Design review of a minibinder against a Pedobacter YdeI/OmpD-associated protein

The target is a Pedobacter protein annotated as bacteriocin-protection, YdeI or OmpD-associated, and the sequence used here may be a single domain of it.

Target sequence: MSALLLDKILMLEKFPGKGGWTFVRLPEIKTPSGKPLGWDKVRALFDDFEVSEMGLLSLGNGQRFLPVKSQIRKSIGKQAGDQIRLQLFARIKELDVRAEFLLCLEDDPEALTHFQSWKAQEREKYISWIEQAQNTEQQVERMAQAVDRIAAGLFFTS

Its binding site consists mostly of strands and loops, and the binder is a helical protein of 64 residues.

Starting design: NEESMSEAEFKYKLRRILRKYLGGDARYYFDTYLEFWRDDRDEVEDVTDEDFLEELEELYERYQ

In silico complex, binder last:
Amino acid sequence: MSALLLDKILMLEKFPGKGGWTFVRLPEIKTPSGKPLGWDKVRALFDDFEVSEMGLLSLGNGQRFLPVKSQIRKSIGKQAGDQIRLQLFARIKELDVRAEFLLCLEDDPEALTHFQSWKAQEREKYISWIEQAQNTEQQVERMAQAVDRIAAGLFFTS
Amino acid sequence: NEESMSEAEFKYKLRRILRKYLGGDARYYFDTYLEFWRDDRDEVEDVTDEDFLEELEELYERYQ
């Protein structure tokens, strides 16, 4: 489940310089309790183009922004001076580890076979370890490590 | 210029810029900026690590 943080029409801006950074400045967004918004990852839709995970950046004056990379601009056919519809969704606390982990296992038949042959208690040890990671990036890293160990037939051990 | 700075030197300078403008919050943004530049640099062949850091500092100065 992803909470909607923003749904607005915003203008693409370009920072002068060799890099020609294209970015969009963000209006005020409710900050997650106790942390600056740059800590949390978001799922973003730039018009119809989805970026599954990106971090918000700070301008240092209280305003936030998102860089809009060349790949995104090419996909939506837009450049600085154009308007985009930007939708942001909370991402990190809504990762469905169980569903995502099953997808990873389905891509590795040997791992899937081992995992399915085990008792539920043993399967839950891997899942719990993945869920306990501090952030989504670490959760994804733990999934990859788990798949490799499971493909080798290894039960979860510390 | 083919001379990029080392990974360690880049990270050090990036942290210095972020601390200068964001203070204690710099730690929350460091990894996001590092990821952004690593993903983008292959698309901008004329922009070095030093150019990126200089432009980041100029961005912050513009919005003070």

On the target, the strands present F15, W21, F23, F65 and P67, while the loops contribute W39, the stretch from G55 to N61, and several lysines. The binder meets this surface mainly with its second and third helices. All structures and binding effects described here are computed predictions, not measurements. Each round modifies the incumbent, the best design so far, and is compared with it.

Round 1 combines Y29F, T32N and E45P, and is predicted to stabilize the complex. In helix 2, F29 keeps the tyrosine's contacts with target L57 and S58 and adds L56 and R64. Where T32 rested against target G55 and L57, N32 stays on G55 and hydrogen bonds to K41 and the L56 backbone, as suits an amide that can both donate and accept. Loop position 45 has no lasting target contact in either form. Credit cannot be divided among the three, and all carry forward.

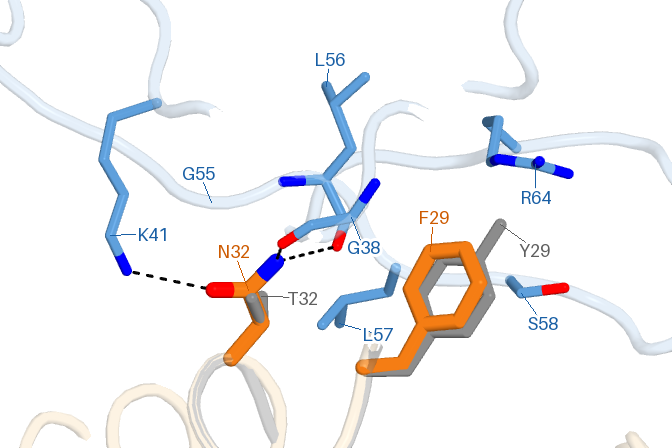
Y29F and T32N near target K41, L56, L57 and R64, with the old binder laid onto the new pose, old side chains gray, new ones orange and target residues blue. Dashes in these pictures mark polar contacts in a single prediction; the text counts only contacts that most of the models share.

In round 2, Y28F, E43K and Y63I together are predicted to destabilize the complex and are dropped. Binder residue 28 stays on target W39 but trades P36 for V140, and residue 43 loses a marginal contact with target S70. In helix 3, I63 keeps target L59 but no longer reaches R25. The shorter side chain may be responsible, as may a new positive charge near a lysine-rich site.

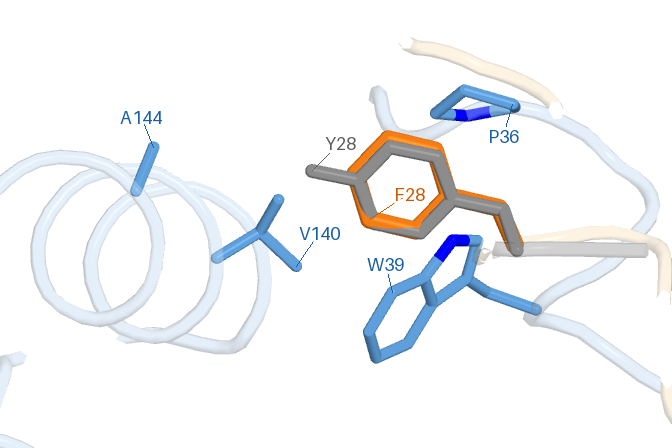
Y28F with target P36, W39, V140 and A144.

Round 3 takes Y28F alone, and predicted stability is essentially unchanged, so the incumbent stays. The ring leaves target P36 but still lies against W39. The hydroxyl appears dispensable, which points to E43K, Y63I or their combination as the likely cost in round 2.

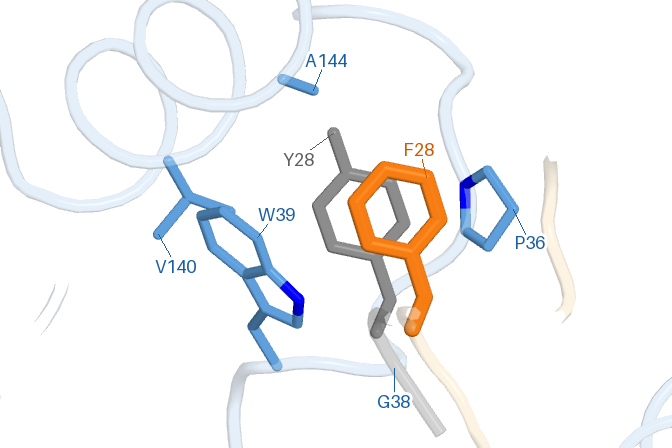
Y28F beside target P36, G38, W39 and V140.

Round 4 introduces L22R, F36Q and D40T, and the prediction is a large destabilization. In the incumbent, L22 of helix 1 touches target S58, F36 of helix 2 sits against target W21, L57 and P67, and binder D40 grazes target K69. The variant cannot be placed reliably, so its contacts are unknown, and it is discarded. A polar amide facing that hydrophobic patch is a plausible cause, though not an isolated one.

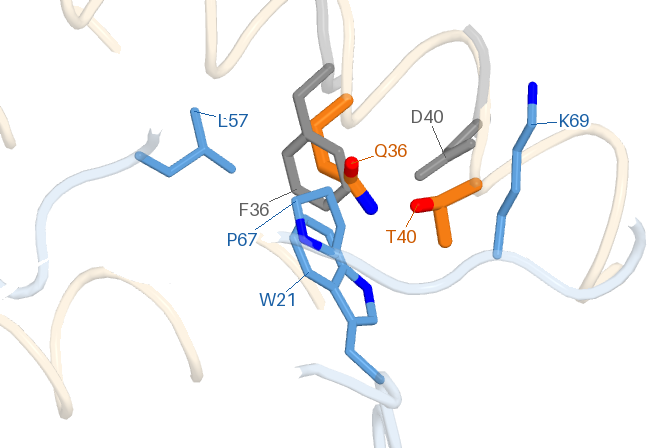
F36Q and D40T with target W21, L57, P67 and K69.

Round 5, D40L, is predicted to stabilize the complex and becomes the incumbent. The aspartate in helix 2 only brushed target K69, whereas leucine settles against G19 and W21, probably extending the hydrophobic cover over the tryptophan. Among the changes elsewhere, binder D25 gains a salt bridge to target K35 and binder E35 loses one to target K41.

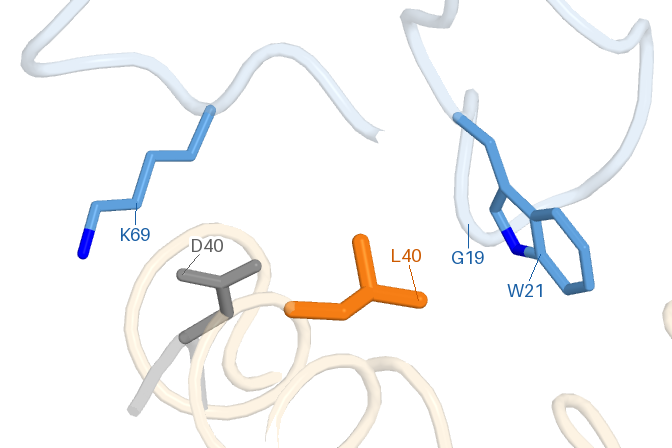
D40L with target G19, W21 and K69.

Y33M, E55D and Y60V, in round 6, are predicted to destabilize the complex greatly and are not kept. M33 retains target L57 but loses F65, and V60 retains only target L59. Both tyrosines had hydrogen bonded to the backbone of target S58, which neither new side chain does. D55 preserves the bonds to the target's K18 and G19 backbone, so the lost tyrosines seem the likelier explanation, although the effects are not separated.

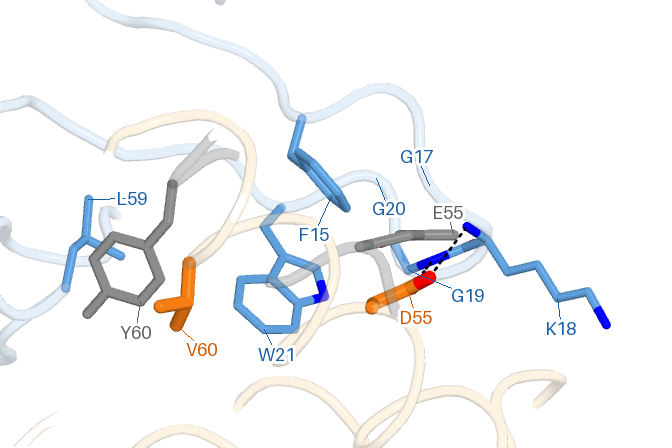
E55D and Y60V with target F15, K18, G19, W21 and L59.

For round 7, L59F, the prediction is a more stable complex. The leucine in helix 3 already contacted target F15, W21, L59 and F65, and phenylalanine keeps these while reaching F23. The larger ring probably fills this aromatic hollow better. Binder Y63 also meets target F23, and binder Q64 hydrogen bonds to the target's L59 backbone. The substitution carries forward.

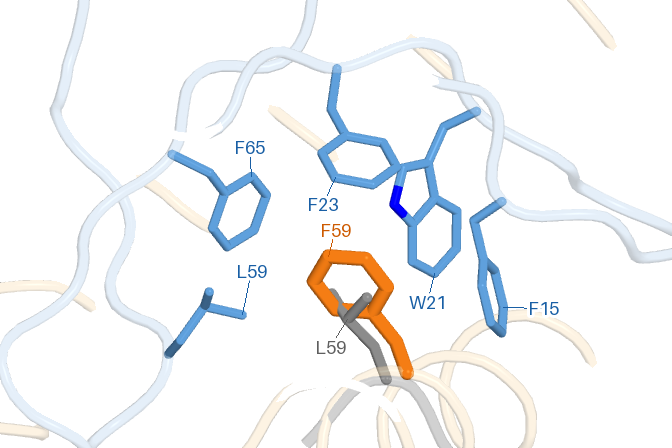
L59F among target F15, W21, F23, L59 and F65.

Round 8 tests F30V, with no appreciable predicted effect. Although it lies in helix 2, neither side chain makes persistent contact with the target, which may explain the indifference. F30 stays.

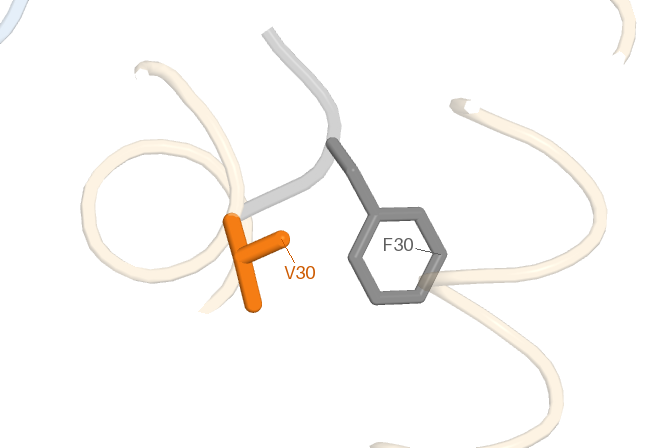
F30V, with no target residue close enough to be drawn.

Round 9 brings F36V, V47M and Q64I, a set predicted to destabilize the complex. V36 keeps target L57 and P67 but loses W21. In the binder's loops, M47 adds target K18 to its G19 contact, and I64 replaces the hydrogen bond to target L59 with a nonpolar contact. The neighbors also shift: binder L40 leaves target W21, while binder Y33 gains it at the expense of target F65 and the S58 bond. Removing the ring may drive this rearrangement, but that is not isolated. None is kept.

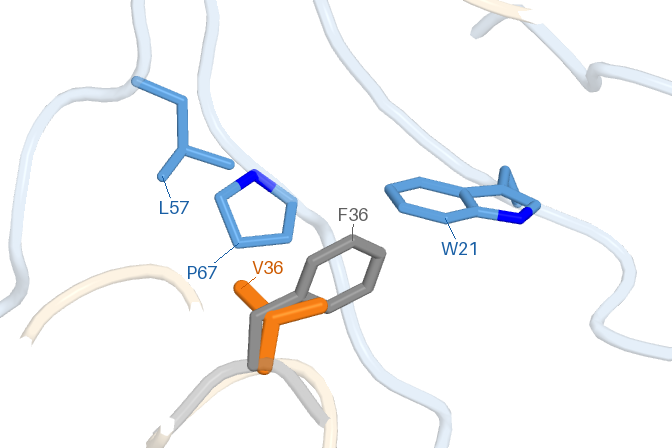
F36V with target W21, L57 and P67, the old binder laid onto the new pose.

D25E, in round 10, leaves predicted stability about level and is not adopted. The aspartate's salt bridge to target K35 disappears, and the glutamate merely skims target S58. That charge pair apparently contributes little.

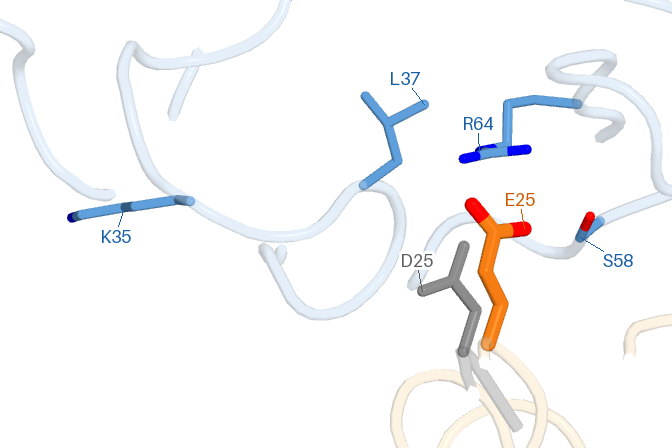
D25E with target K35, L37, S58 and R64.

Round 11 tries L22V and is predicted to be neutral. Valine touches target S58 as leucine did, so the smaller side chain seems sufficient. Contacts elsewhere come and go without net effect, including the loss of binder E43's salt bridge to target R73. L22 remains.

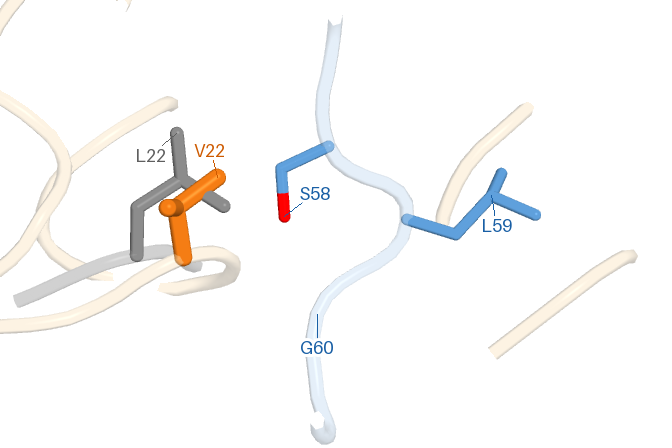
L22V with target S58, L59 and G60.

With D46W in round 12, the complex is predicted to be about as stable as before. Like the aspartate, the tryptophan only grazes target K18, suggesting that this loop position offers a large ring little to lie against. The incumbent stands.

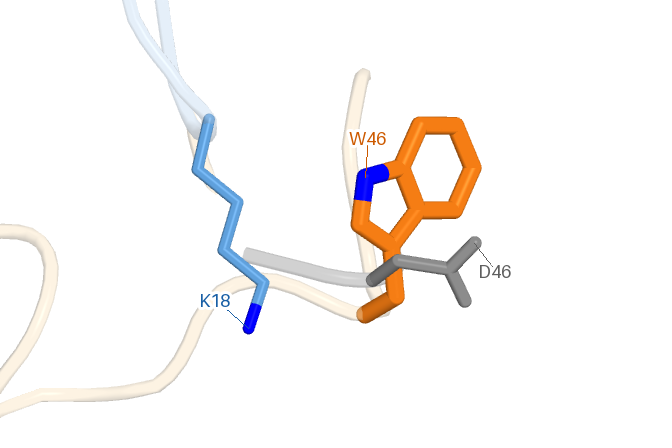
D46W beside target K18.

Round 13 joins D25E, R62Y and Y63W, which are predicted to destabilize the complex and are set aside. E25 again loses target K35, Y62 makes firmer contact with target F15 than the arginine did, and W63 keeps target F23, R25 and L59. Hydrogen bonds from binder N32 to target D40 and from binder Q64 to target L59 vanish, though other contacts form. Since D25E alone was neutral, suspicion falls on the bulky pair in helix 3, but the contacts give no clear cause.

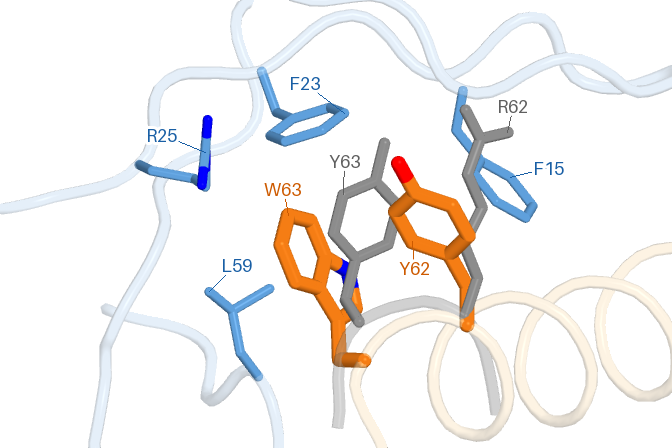
R62Y and Y63W with target F15, F23, R25 and L59, the old binder laid onto the new pose.

In round 14, F29N, E43L and L56M are predicted to destabilize the complex severely. The incumbent's F29 lies against target W39, L56, L57 and S58, its E43 bonds to the target's S70 backbone and R73, and its own L56 just reaches target W21. No dependable model of the variant's interface emerges, and it is dropped. Losing the aromatic ring or the acid could each plausibly contribute.

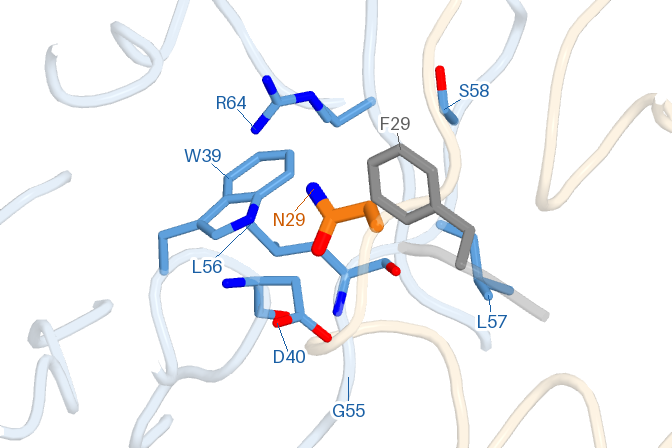
F29N with target W39, L56, L57 and S58, the variant laid onto the earlier design's pose.

Round 15 returns to Y28F on the present incumbent, and predicted stability hardly moves. Both rings contact target K35 and W39, again suggesting that the hydroxyl adds little. Y28 is retained.

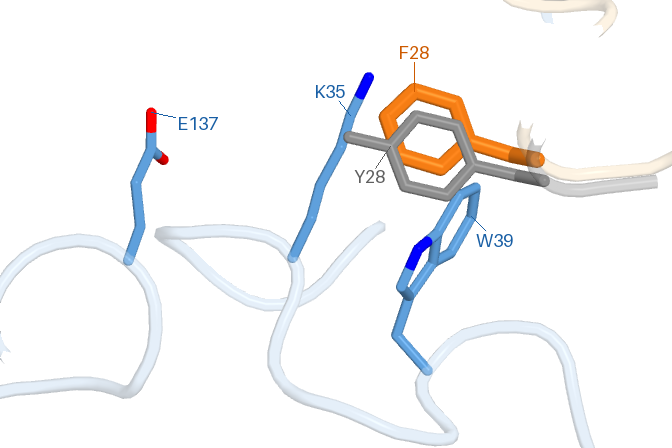
Y28F with target K35, W39 and E137.

Round 16, F36L alone, is predicted to destabilize the complex and is rejected. Leucine meets the same target residues, W21, L57 and P67, so its partners do not explain the loss. Elsewhere, binder E55 leaves target W21 and binder Q64 loses its hydrogen bond. A flat ring probably fits the tryptophan and proline more closely, consistent with the sets containing F36Q and F36V.

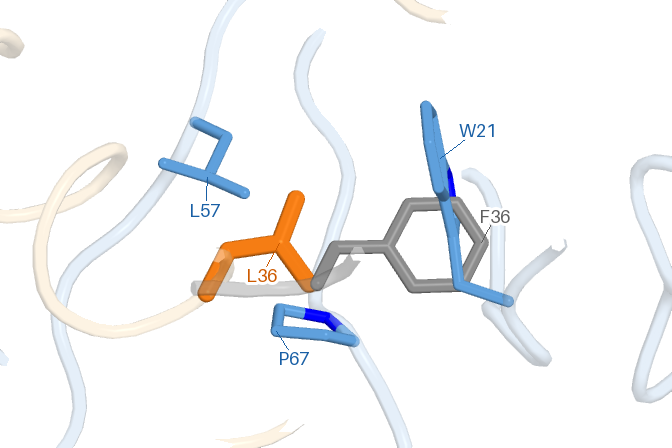
F36L with target W21, L57 and P67.

D51E, in round 17, makes no real difference to predicted stability and is not taken up. Either acid in helix 3 forms a salt bridge with target K18, and the glutamate's added contact with that lysine brings no evident benefit.

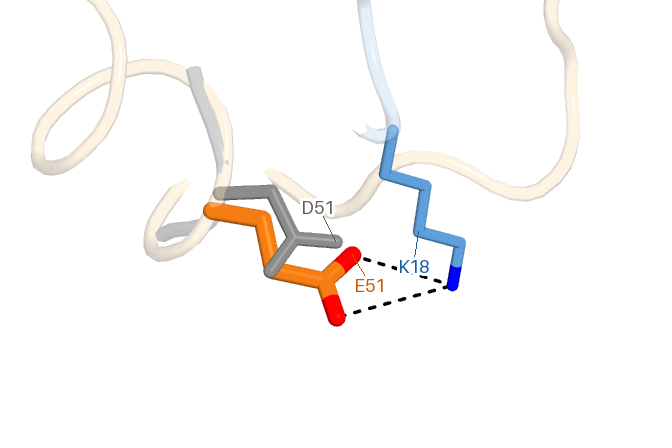
D51E beside target K18.

The best design overall is the incumbent from round 7, carrying Y29F, T32N, D40L, E45P and L59F. Its complex is predicted to be far more stable than the starting one, and its interface is modelled with confidence.

Final design: NEESMSEAEFKYKLRRILRKYLGGDARYFFDNYLEFWRDLRDEVPDVTDEDFLEELEEFYERYQ

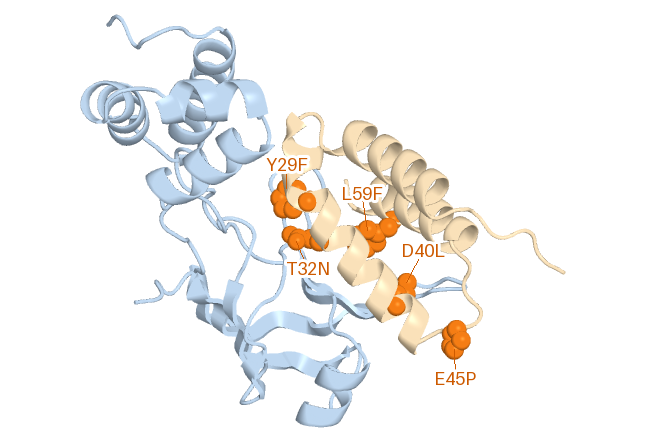
The whole final complex, with the target pale blue, the binder pale orange and side chains that differ from the start as orange spheres.

The predictions favor a binder that covers the target's hydrophobic patch around W21, with phenylalanine at binder positions 36 and 59 and leucine at 40, each supported by a single substitution. Evidence from grouped substitutions is less certain, but favors binder F29 and N32 against the target's G55 to S58 loop, tyrosines at 33 and 60 to bond with that loop's backbone, and tyrosine at 63. Acids at binder positions 39, 43 and 51 complement target K69, R73 and K18, although individual salt bridges can be lost at no predicted cost. The changes tried singly at binder positions 22, 25, 28, 30, 46 and 51 offer little. What the predictions disfavor is a smaller side chain at binder position 36 and, more tentatively, removing the rings at 29, 33, 60 or 63, replacing the acid at 43, or adding bulk at 62 and 63 together.